# Editing a minibinder against release factor glutamine methyltransferase

The binder covers a patch of release factor glutamine methyltransferase made mostly of loops, together with a few strand residues and a serine in a helix. It is a helical minibinder of 67 residues and meets this surface with its first and second helices.

Target sequence: MSAQETSDRALFELGKRLLDSGYHFITPTPLTHERFLQRFATPLAKDLRDVFGWSMPFPSELFSADELASLEQAGLVARDGAVWRSQVRWSTLNERLFAHSAFPTTASDAVFFGPDTYRFAQAIEAQLQQRFSPIRRAVDIGCGSGAGAVLIAKARPDAQVLAVDINPQALRMSAVNAELAGANNVSVYHSDLLASVEGQFDLIIANPPYMNDEQQRAYRHGGGALGEGLSVRIVREALPRLEVGGTLLVYTGVAIVAGQDPFREAVAPLLKGERFGWTYRELDPDVFSEELLKPEYERAERIAVVALTVTREQ

Starting binder: MSDADNARLSRLYQELLAELDQRAEDSGSEELYKLAEQLYRLYARWQRDRGDREARRALEDFLRRHR

Structure prediction before any mutation:
């Protein structure tokens, strides 16, 4: 058994232990997380919520010696001087647990899970509750923790659900999280958006990272049209992959510039005519106000959360 | 106890913890890691309630024994 397979098994077993113990944790924003930890001059975890929810340092005695050694060998905990730290967090969504990256999420391969994940789940559930064609195949583009894929898979056990990402940590965590949920109909693939997967889909979902100036510039030079960011690229590449009656749901943040929504303006031309029916909603007019201090957002007056829903009519 | 006395105790803690951490890392000694952890726990206990005289005494005794 490879070192990675051993680590993945250990992550799964930890999730099972937490479920069996009744572990429950709602992941707040990074700013709330930071403010909560600032209440402790010398933080020291007392229980598993402190360890795996709040990423607090913990004493060795919180686990048996054998268990601590096993977790360390699997790379799930690490010694940091006088204390230990978890390398992962566990968060509750719909009474299921999802592994994701420890706080702070500064690593380049960090897997994010927070309030956007909960809102994305609500948007997916709304789509699943609507009466539309059966789902034979679905895909979660940029799956992260796999929360979106798992929600579809559990609601539609007969569907094949693909979870795709370029981040190896996201693929690992999605696979473990799907197994933990009993979502046997989830398959995980490394893919730049849909480039490495074939065929058509009845449901395509995506919660891409929010556009910033750095990210926007990268996609322009990487072959996108002027002003095309990752969210626009997802729409462009997903539309031809919809079955007739299939639905694309994109949940993302948009920097509003001079009262204008550049994501809406970029996607509207792609949706002209009678081929697609679509709706576009601001789910939250103002999120991540602290990001406006960054140079990437110098032109933005606010960041809105939007949901674009597109159904292929013909 | 005075703010100066509290600051002195904190400095002594920081100095010993840094020494124990460095020695533990250099040697890989589980005994030294255990001492560092005990010191961290004693300090955390005192920091939760600086009026806890038992917590303060336990910290001071540890610092005296291991300086």
């Amino acid at each position: 058994m490879s070192a990675q397979e051993t680590s993945d098994r250990a992550l799964f077993e930890l999730g099972k232990r937490l479920l069996d113990s009744g572990y429950h944790f709602i992941t707040p924003t990074p700013l709330t997380h930071e403010r909560f930890l600032q209440r402790f001059a010398t933080p020291l975890a007392k229980d598993l919520r402190d360890v795996f929810g709040w990423s607090m340092p913990f004493p060795s005695e919180l686990f048996s010696a054998d268990e601590l050694a096993s977790l360390e060998q699997a790379g799930l905990v690490a010694r940091d001087g006088a204390v230990w730290r978890s390398q992962v967090r566990w968060s509750t969504l719909n009474e299921r647990l999802f592994a994701h990256s420890a706080f702070p999420t500064t690593a380049s391969d960090a897997v994010f899970f927070g309030p956007d994940t909960y809102r994305f789940a609500q948007a997916i559930e709304a789509q699943l509750q609507q009466r539309f064609s059966p789902i034979r195949r679905a895909v979660d583009i940029g799956c992260g923790s796999g929360a979106g894929a798992v929600l579809i898979a559990k609601a539609r056990p007969d569907a094949q659900v693909l979870a795709v990402d370029i981040n190896p940590q996201a693929l690992r965590m999605s696979a473990v999280n799907a197994e933990l949920a009993g979502a046997n109909n989830v398959s995980v693939y490394h893919s730049d958006l849909l480039a490495s997967v074939e065929g058509q889909f009845d449901l395509i979902i995506a919660n891409p990272p929010y556009m910033n100036d750095e990210q926007q510039r990268a996609y322009r030079h990487g072959g996108g049209a002027l002003g095309e960011g990752l969210s626009v690229r997802i729409v462009r590449e997903a539309l031809p992959r919809l079955e007739v009656g299939g639905t694309l749901l994109v949940y993302t943040g948009v920097a509003i510039v001079a009262g204008q929504d550049p994501f809406r303006e970029a996607v509207a031309p792609l949706l002209k005519g009678e081929r697609f029916g679509w709706t576009y909603r601001e789910l939250d007019p103002d999120v991540f106000s602290e990001e406006l201090l960054k140079p990437e957002y110098e032109r933005a007056e606010r960041i809105a959360v939007v949901a674009l829903t597109v159904t292929r009519e013909q | 106890m005075s703010d100066a006395d509290n600051a002195r105790l904190s400095r002594l803690y920081q100095e010993l913890l840094a020494e124990l951490d460095q020695r533990a890392e250099d040697s890989g000694s589980e005994e030294l890691y255990k001492l560092a952890e005990q010191l961290y726990r004693l300090y955390a206990r005192w920091q939760r309630d600086r009026g806890d005289r038992e917590a303060r005494r336990a910290l001071e005794d540890f610092l005296r024994r291991h300086r």

All structures and effects here come from prediction rather than measurement, and real binding may differ. Each trial edits the incumbent, the best design so far, and is compared with it.

## Trial 1

Tyrosine 33 to glycine, tyrosine 40 to tryptophan and arginine 41 to isoleucine, all in helix 2, are together predicted to be severely deleterious. In the incumbent, Tyr33 rests on target Arg79, while Arg41 lies against target Leu44 and Pro59 and forms a salt bridge with Glu61. Tyr40 touches target Thr42, Leu44, Ala82 and Val83 and hydrogen-bonds to the backbone of Pro43. The variant has no reliable docked structure, and no single edit can be blamed.

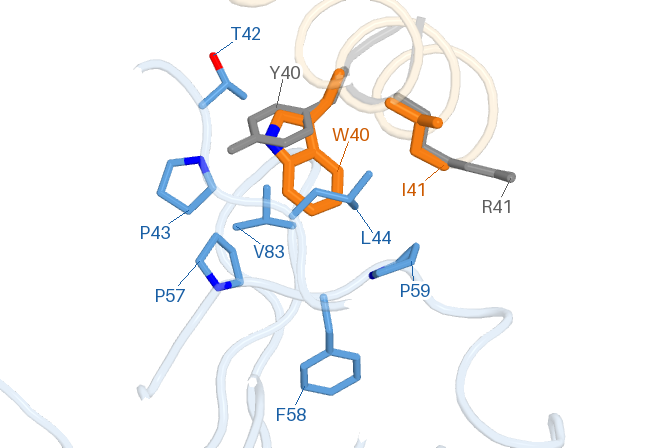
Tyrosine 40 to tryptophan and arginine 41 to isoleucine near target Thr42, Leu44 and Pro59, with old side chains gray, new ones orange and target residues blue. In every panel, a dashed line is a polar contact in that particular model; the discussion ignores those that don't recur across predictions.

## Trial 2

With glutamate 30 to lysine, tyrosine 40 to asparagine and tyrosine 43 to phenylalanine, predicted affinity is far lower. The binder can no longer be placed with confidence. Lysine puts a positive charge where Glu30 pairs with target Arg79, asparagine lacks the broad ring of Tyr40, and phenylalanine removes the hydroxyl from Tyr43, which leans on target Thr42. Any of these could contribute.

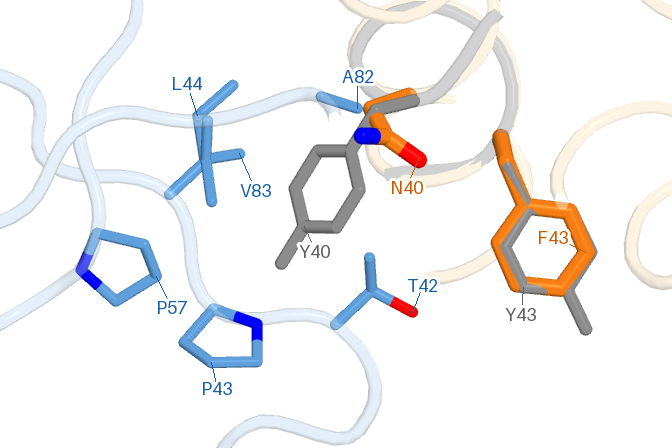
Tyrosine 40 to asparagine and tyrosine 43 to phenylalanine, overlaid on the incumbent's pose near target Thr42, Pro43 and Leu44.

## Trial 3

Glutamate 30 to arginine, glutamate 37 to tyrosine and tyrosine 43 to isoleucine are expected to hurt badly. Docking is again uncertain. The incumbent's Glu37, in helix 2, sits against target Pro59 and Ser60 and hydrogen-bonds to the serine's side chain and backbone, an arrangement a bulky ring is unlikely to copy. Arg30 may also repel target Arg79, and Ile43 changes the shape offered to Thr42.

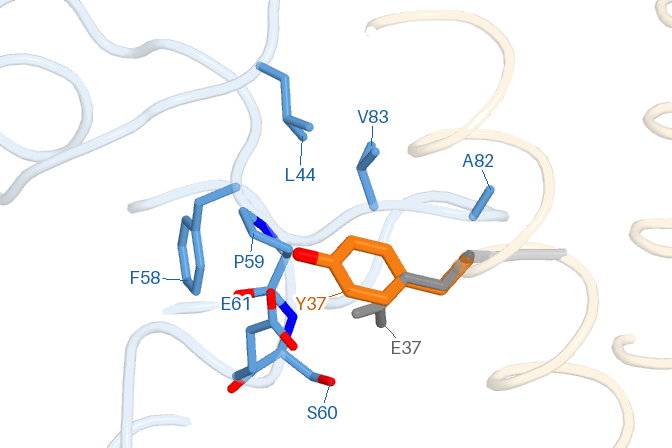
Glutamate 37 to tyrosine, superimposed on the incumbent's pose beside target Pro59, Ser60 and Glu61.

## Trial 4

Alanine 18 to aspartate is predicted to be neutral. Neither side chain at this helix 1 position makes lasting contact with the target, which probably explains the indifference. The incumbent keeps alanine.

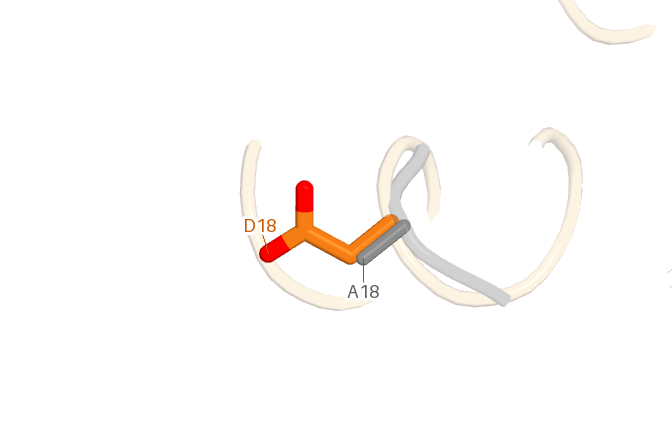
Alanine 18 to aspartate, with no target residue near enough to draw.

## Trial 5

For tyrosine 33 to aspartate with alanine 44 to leucine, the predicted effect is strongly negative. No dependable pose emerges. Aspartate could in principle attract target Arg79, but it gives up the ring that lies against that residue. Binder Ala44, in helix 2, already touches target Thr42 and Leu44, so a leucine may not have room.

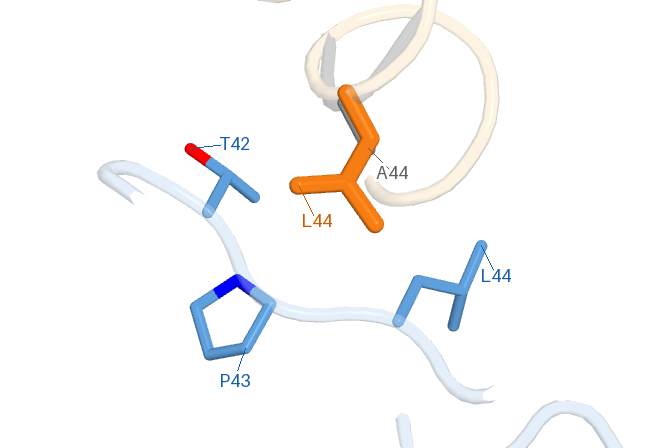
Alanine 44 to leucine, overlaid on the incumbent's pose by target Thr42, Pro43 and Leu44.

## Trial 6

Arginine 41 to isoleucine, on its own, is predicted to be beneficial. The salt bridge to target Glu61 disappears, while contact with target Leu44 and Pro59 remains. A compact hydrocarbon side chain seems to suit these nonpolar neighbours better than a long, charged one. The edit enters the incumbent, and the loss in trial 1 now looks attributable to its companions.

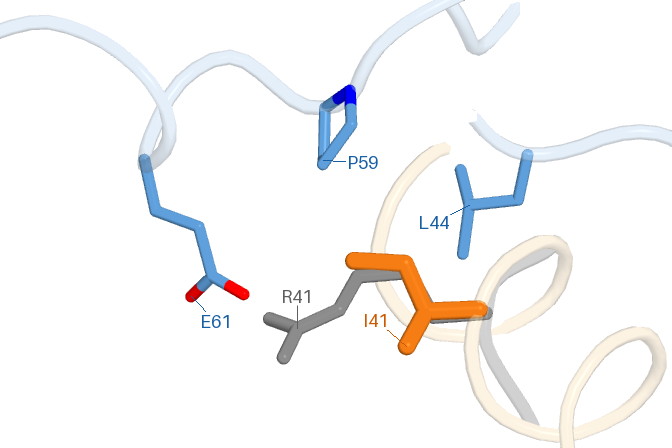
Arginine 41 to isoleucine beside target Leu44, Pro59 and Glu61.

## Trial 7

Glutamate 37 to tyrosine and tyrosine 40 to tryptophan are predicted to be highly damaging. The variant finds no convincing position on the target. Both edits enlarge residues that combine packing with hydrogen bonds, Glu37 to target Ser60 and Tyr40 to the backbone of target Pro43. Crowding or lost bonds could be responsible, at either position or both.

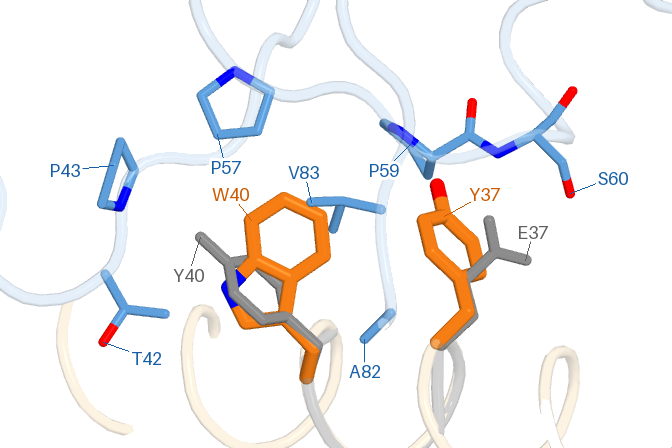
Tyrosine 40 to tryptophan and glutamate 37 to tyrosine, set on the incumbent's pose near target Pro43, Pro59, Ser60 and Val83.

## Trial 8

With aspartate 21 to valine and arginine 65 to lysine, predicted affinity is higher. In helix 1, Asp21 touches target Gly81 and hydrogen-bonds to the backbone of Ala82. Val21 gives up that bond but packs against both residues, and a small nonpolar group may cover this loop at less cost than a charge that must shed water. Position 65, in helix 3, has no steady contact either way, so valine is the likelier cause, though it is not tested alone. Both edits are carried forward.

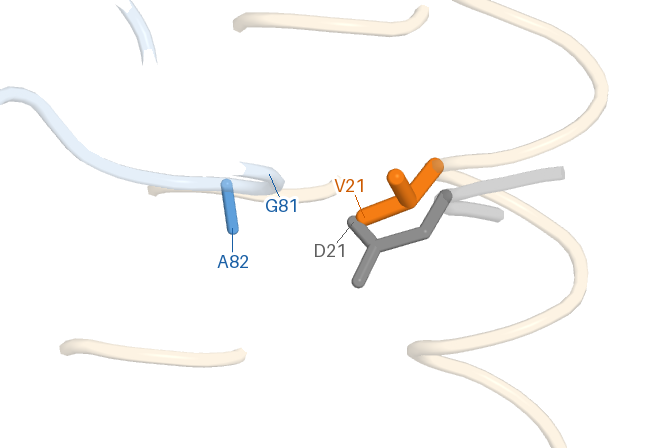
Aspartate 21 to valine next to target Gly81 and Ala82.

## Trial 9

Tyrosine 33 to arginine is expected to hurt greatly. This one edit is enough to leave the binder's placement uncertain. It replaces the aromatic ring resting on target Arg79 with a positive group, so lost packing and charge repulsion are both plausible causes.

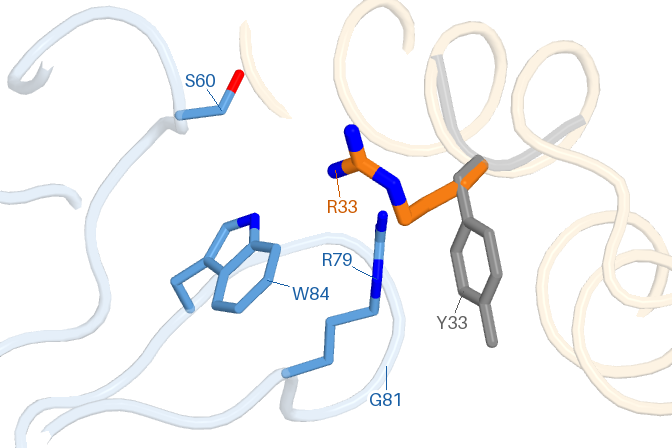
Tyrosine 33 to arginine, overlaid on the incumbent's pose near target Arg79, Gly81 and Trp84.

## Trial 10

The predicted effect of glutamate 30 to tyrosine plus tyrosine 33 to methionine is sharply negative. Both binder partners of target Arg79 change, and no trustworthy complex results. Neither new residue is charged, so repulsion cannot explain this case. Loss of the Glu30 salt bridge, the Tyr33 ring or both is more likely.

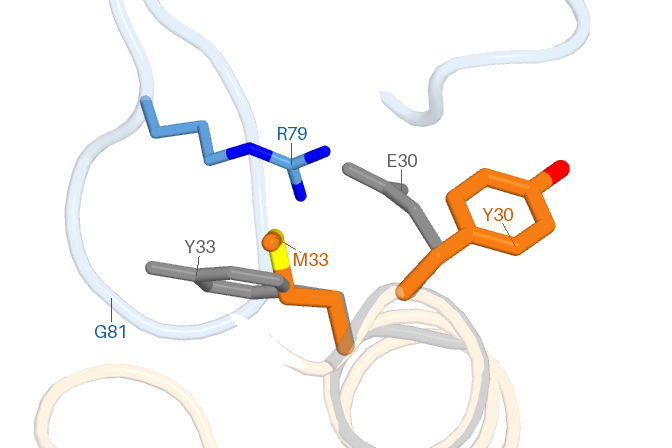
Tyrosine 33 to methionine and glutamate 30 to tyrosine, superimposed on the incumbent's pose by target Arg79 and Gly81.

## Trial 11

Leucine 17 to tyrosine, tyrosine 43 to histidine and arginine 57 to glutamine are together predicted to be advantageous. Leu17, in helix 1, only grazes target Ala82, whereas Tyr17 packs against it and hydrogen-bonds to its backbone. Meanwhile binder Val21, Ala36 and Tyr40 lose contact with that alanine. His43 trades packing on target Thr42 for a hydrogen bond to it, and position 57, in helix 3, still has no steady contact.

Rings with polar groups may suit these loops by pairing with backbone and hydroxyl partners, but the credit cannot be divided. All three edits join the incumbent.

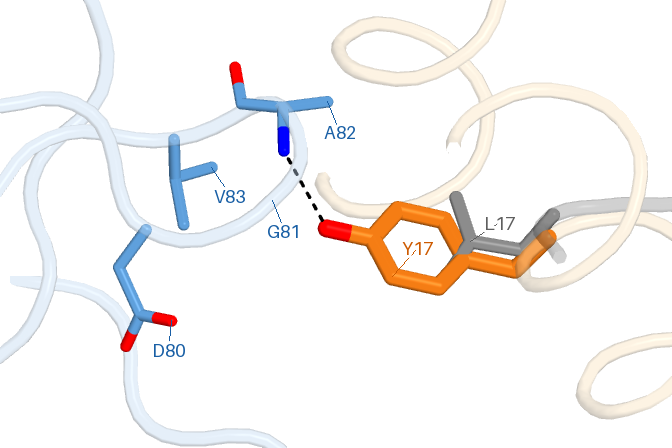
Leucine 17 to tyrosine beside target Asp80, Gly81, Ala82 and Val83.

## Trial 12

Predicted affinity is lower with leucine 12 to glutamate, tyrosine 33 to arginine and glutamine 47 to aspartate. Arg33 still touches target Arg79 but brings like charges together, making it the main suspect. In helix 2, Asp47 keeps the glutamine's contact with target Ala41 and adds hydrogen bonds to the backbone of Ala41 and Thr42. Position 12, in helix 1, does not engage the target before or after.

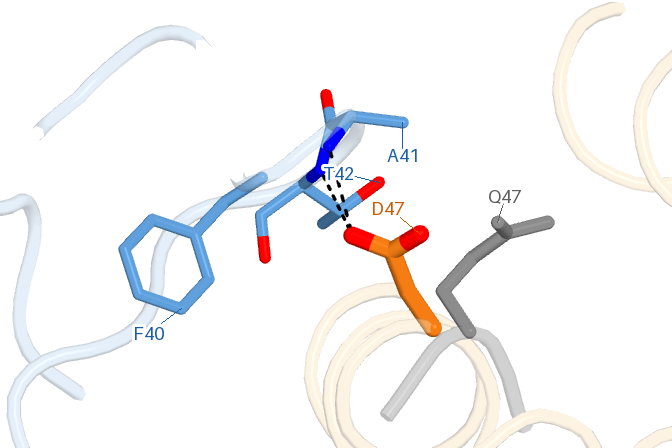
Glutamine 47 to aspartate near target Phe40, Ala41 and Thr42.

## Trial 13

Tyrosine 33 to arginine, now alone on the current incumbent, is predicted to be strongly deleterious. Unlike in trial 9, the binder stays docked, with Arg33 against target Arg79. The contact survives, but swapping a neutral ring for a like charge apparently makes it much less favorable.

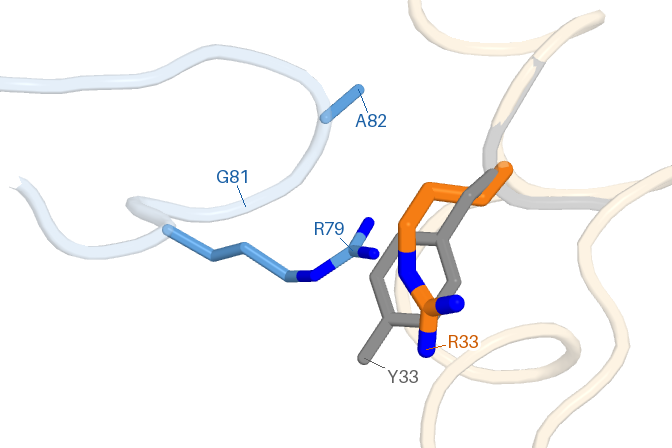
Tyrosine 33 to arginine beside target Arg79, Gly81 and Ala82.

## Trial 14

Serine 10 to asparagine, tyrosine 33 to arginine and glutamine 47 to aspartate are expected to hurt. Position 10, in helix 1, has no regular target partner in either form. Arg33 again sits close to target Arg79, and Asp47 bonds to the backbone of target Ala41 and Thr42. As in trial 12, the loss is smaller than with Arg33 alone, suggesting that Asp47 offsets some of it, although each trial includes a third edit.

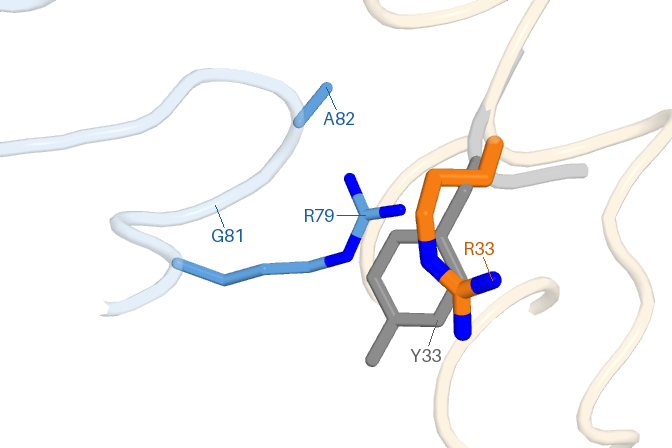
Tyrosine 33 to arginine, with target Arg79, Gly81 and Ala82 drawn.

## Trial 15

By itself, glutamine 47 to aspartate is predicted to be tolerated, with no clear gain. The hydrogen bonds to the backbone of target Ala41 and Thr42 form again, so the contacts do not explain the lack of benefit. The cost of taking a carboxylate out of water may cancel them. The incumbent keeps glutamine.

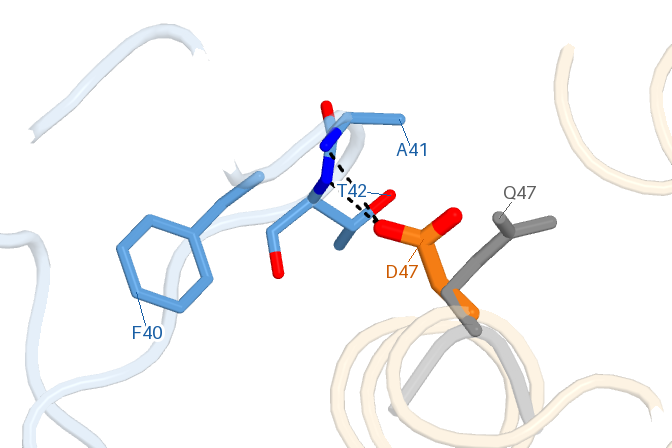
Glutamine 47 to aspartate against target Phe40, Ala41 and Thr42.

## The resulting design

The best design is the one from trial 11, carrying Tyr17, Val21, Ile41, His43, Gln57 and Lys65. It is predicted to bind far better than the starting design, and its interface is modelled with confidence.

Final binder: MSDADNARLSRLYQELYAELVQRAEDSGSEELYKLAEQLYILHARWQRDRGDREARQALEDFLRKHR

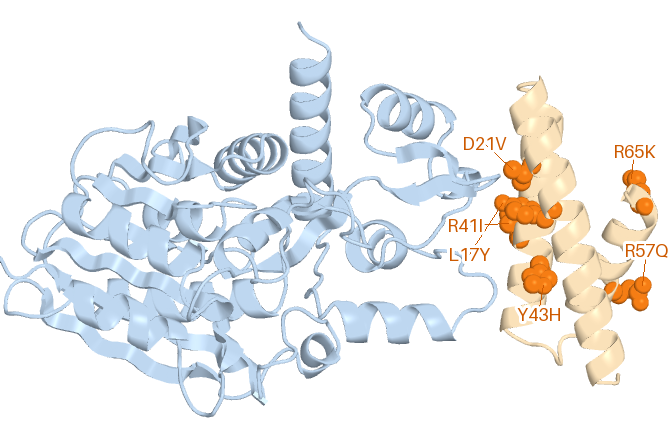
The whole final complex, with the target pale blue, the binder pale orange and side chains that differ from the start as orange spheres.

## What this target wants

The predictions favor an interface carried by binder helix 2. Target Arg79 is best met by the aromatic Tyr33 and the acidic Glu30. The predictions also favor keeping Glu37 for its hydrogen bonds to target Ser60, Tyr40 for its packing and its bond to the backbone of target Pro43, and a small Ala44 against target Thr42 and Leu44. Of these five positions, only 33 is changed in isolation, so the case for the others is less certain.

Against target Leu44 and Pro59, nonpolar Ile41 is favored over arginine, even at the price of a salt bridge. Support from combined edits points to Val21 by target Gly81, and to the hydrogen-bonding rings of Tyr17 and His43 by target Ala82 and Thr42. Position 47 accepts glutamine or aspartate.

The clearest thing to avoid is arginine at binder position 33, next to target Arg79. Variants with bulkier residues at 37, 40 or 44, a smaller one at 40, or no acid at 30 are also disfavored, and extra hydrogen bonds do not by themselves guarantee higher predicted affinity.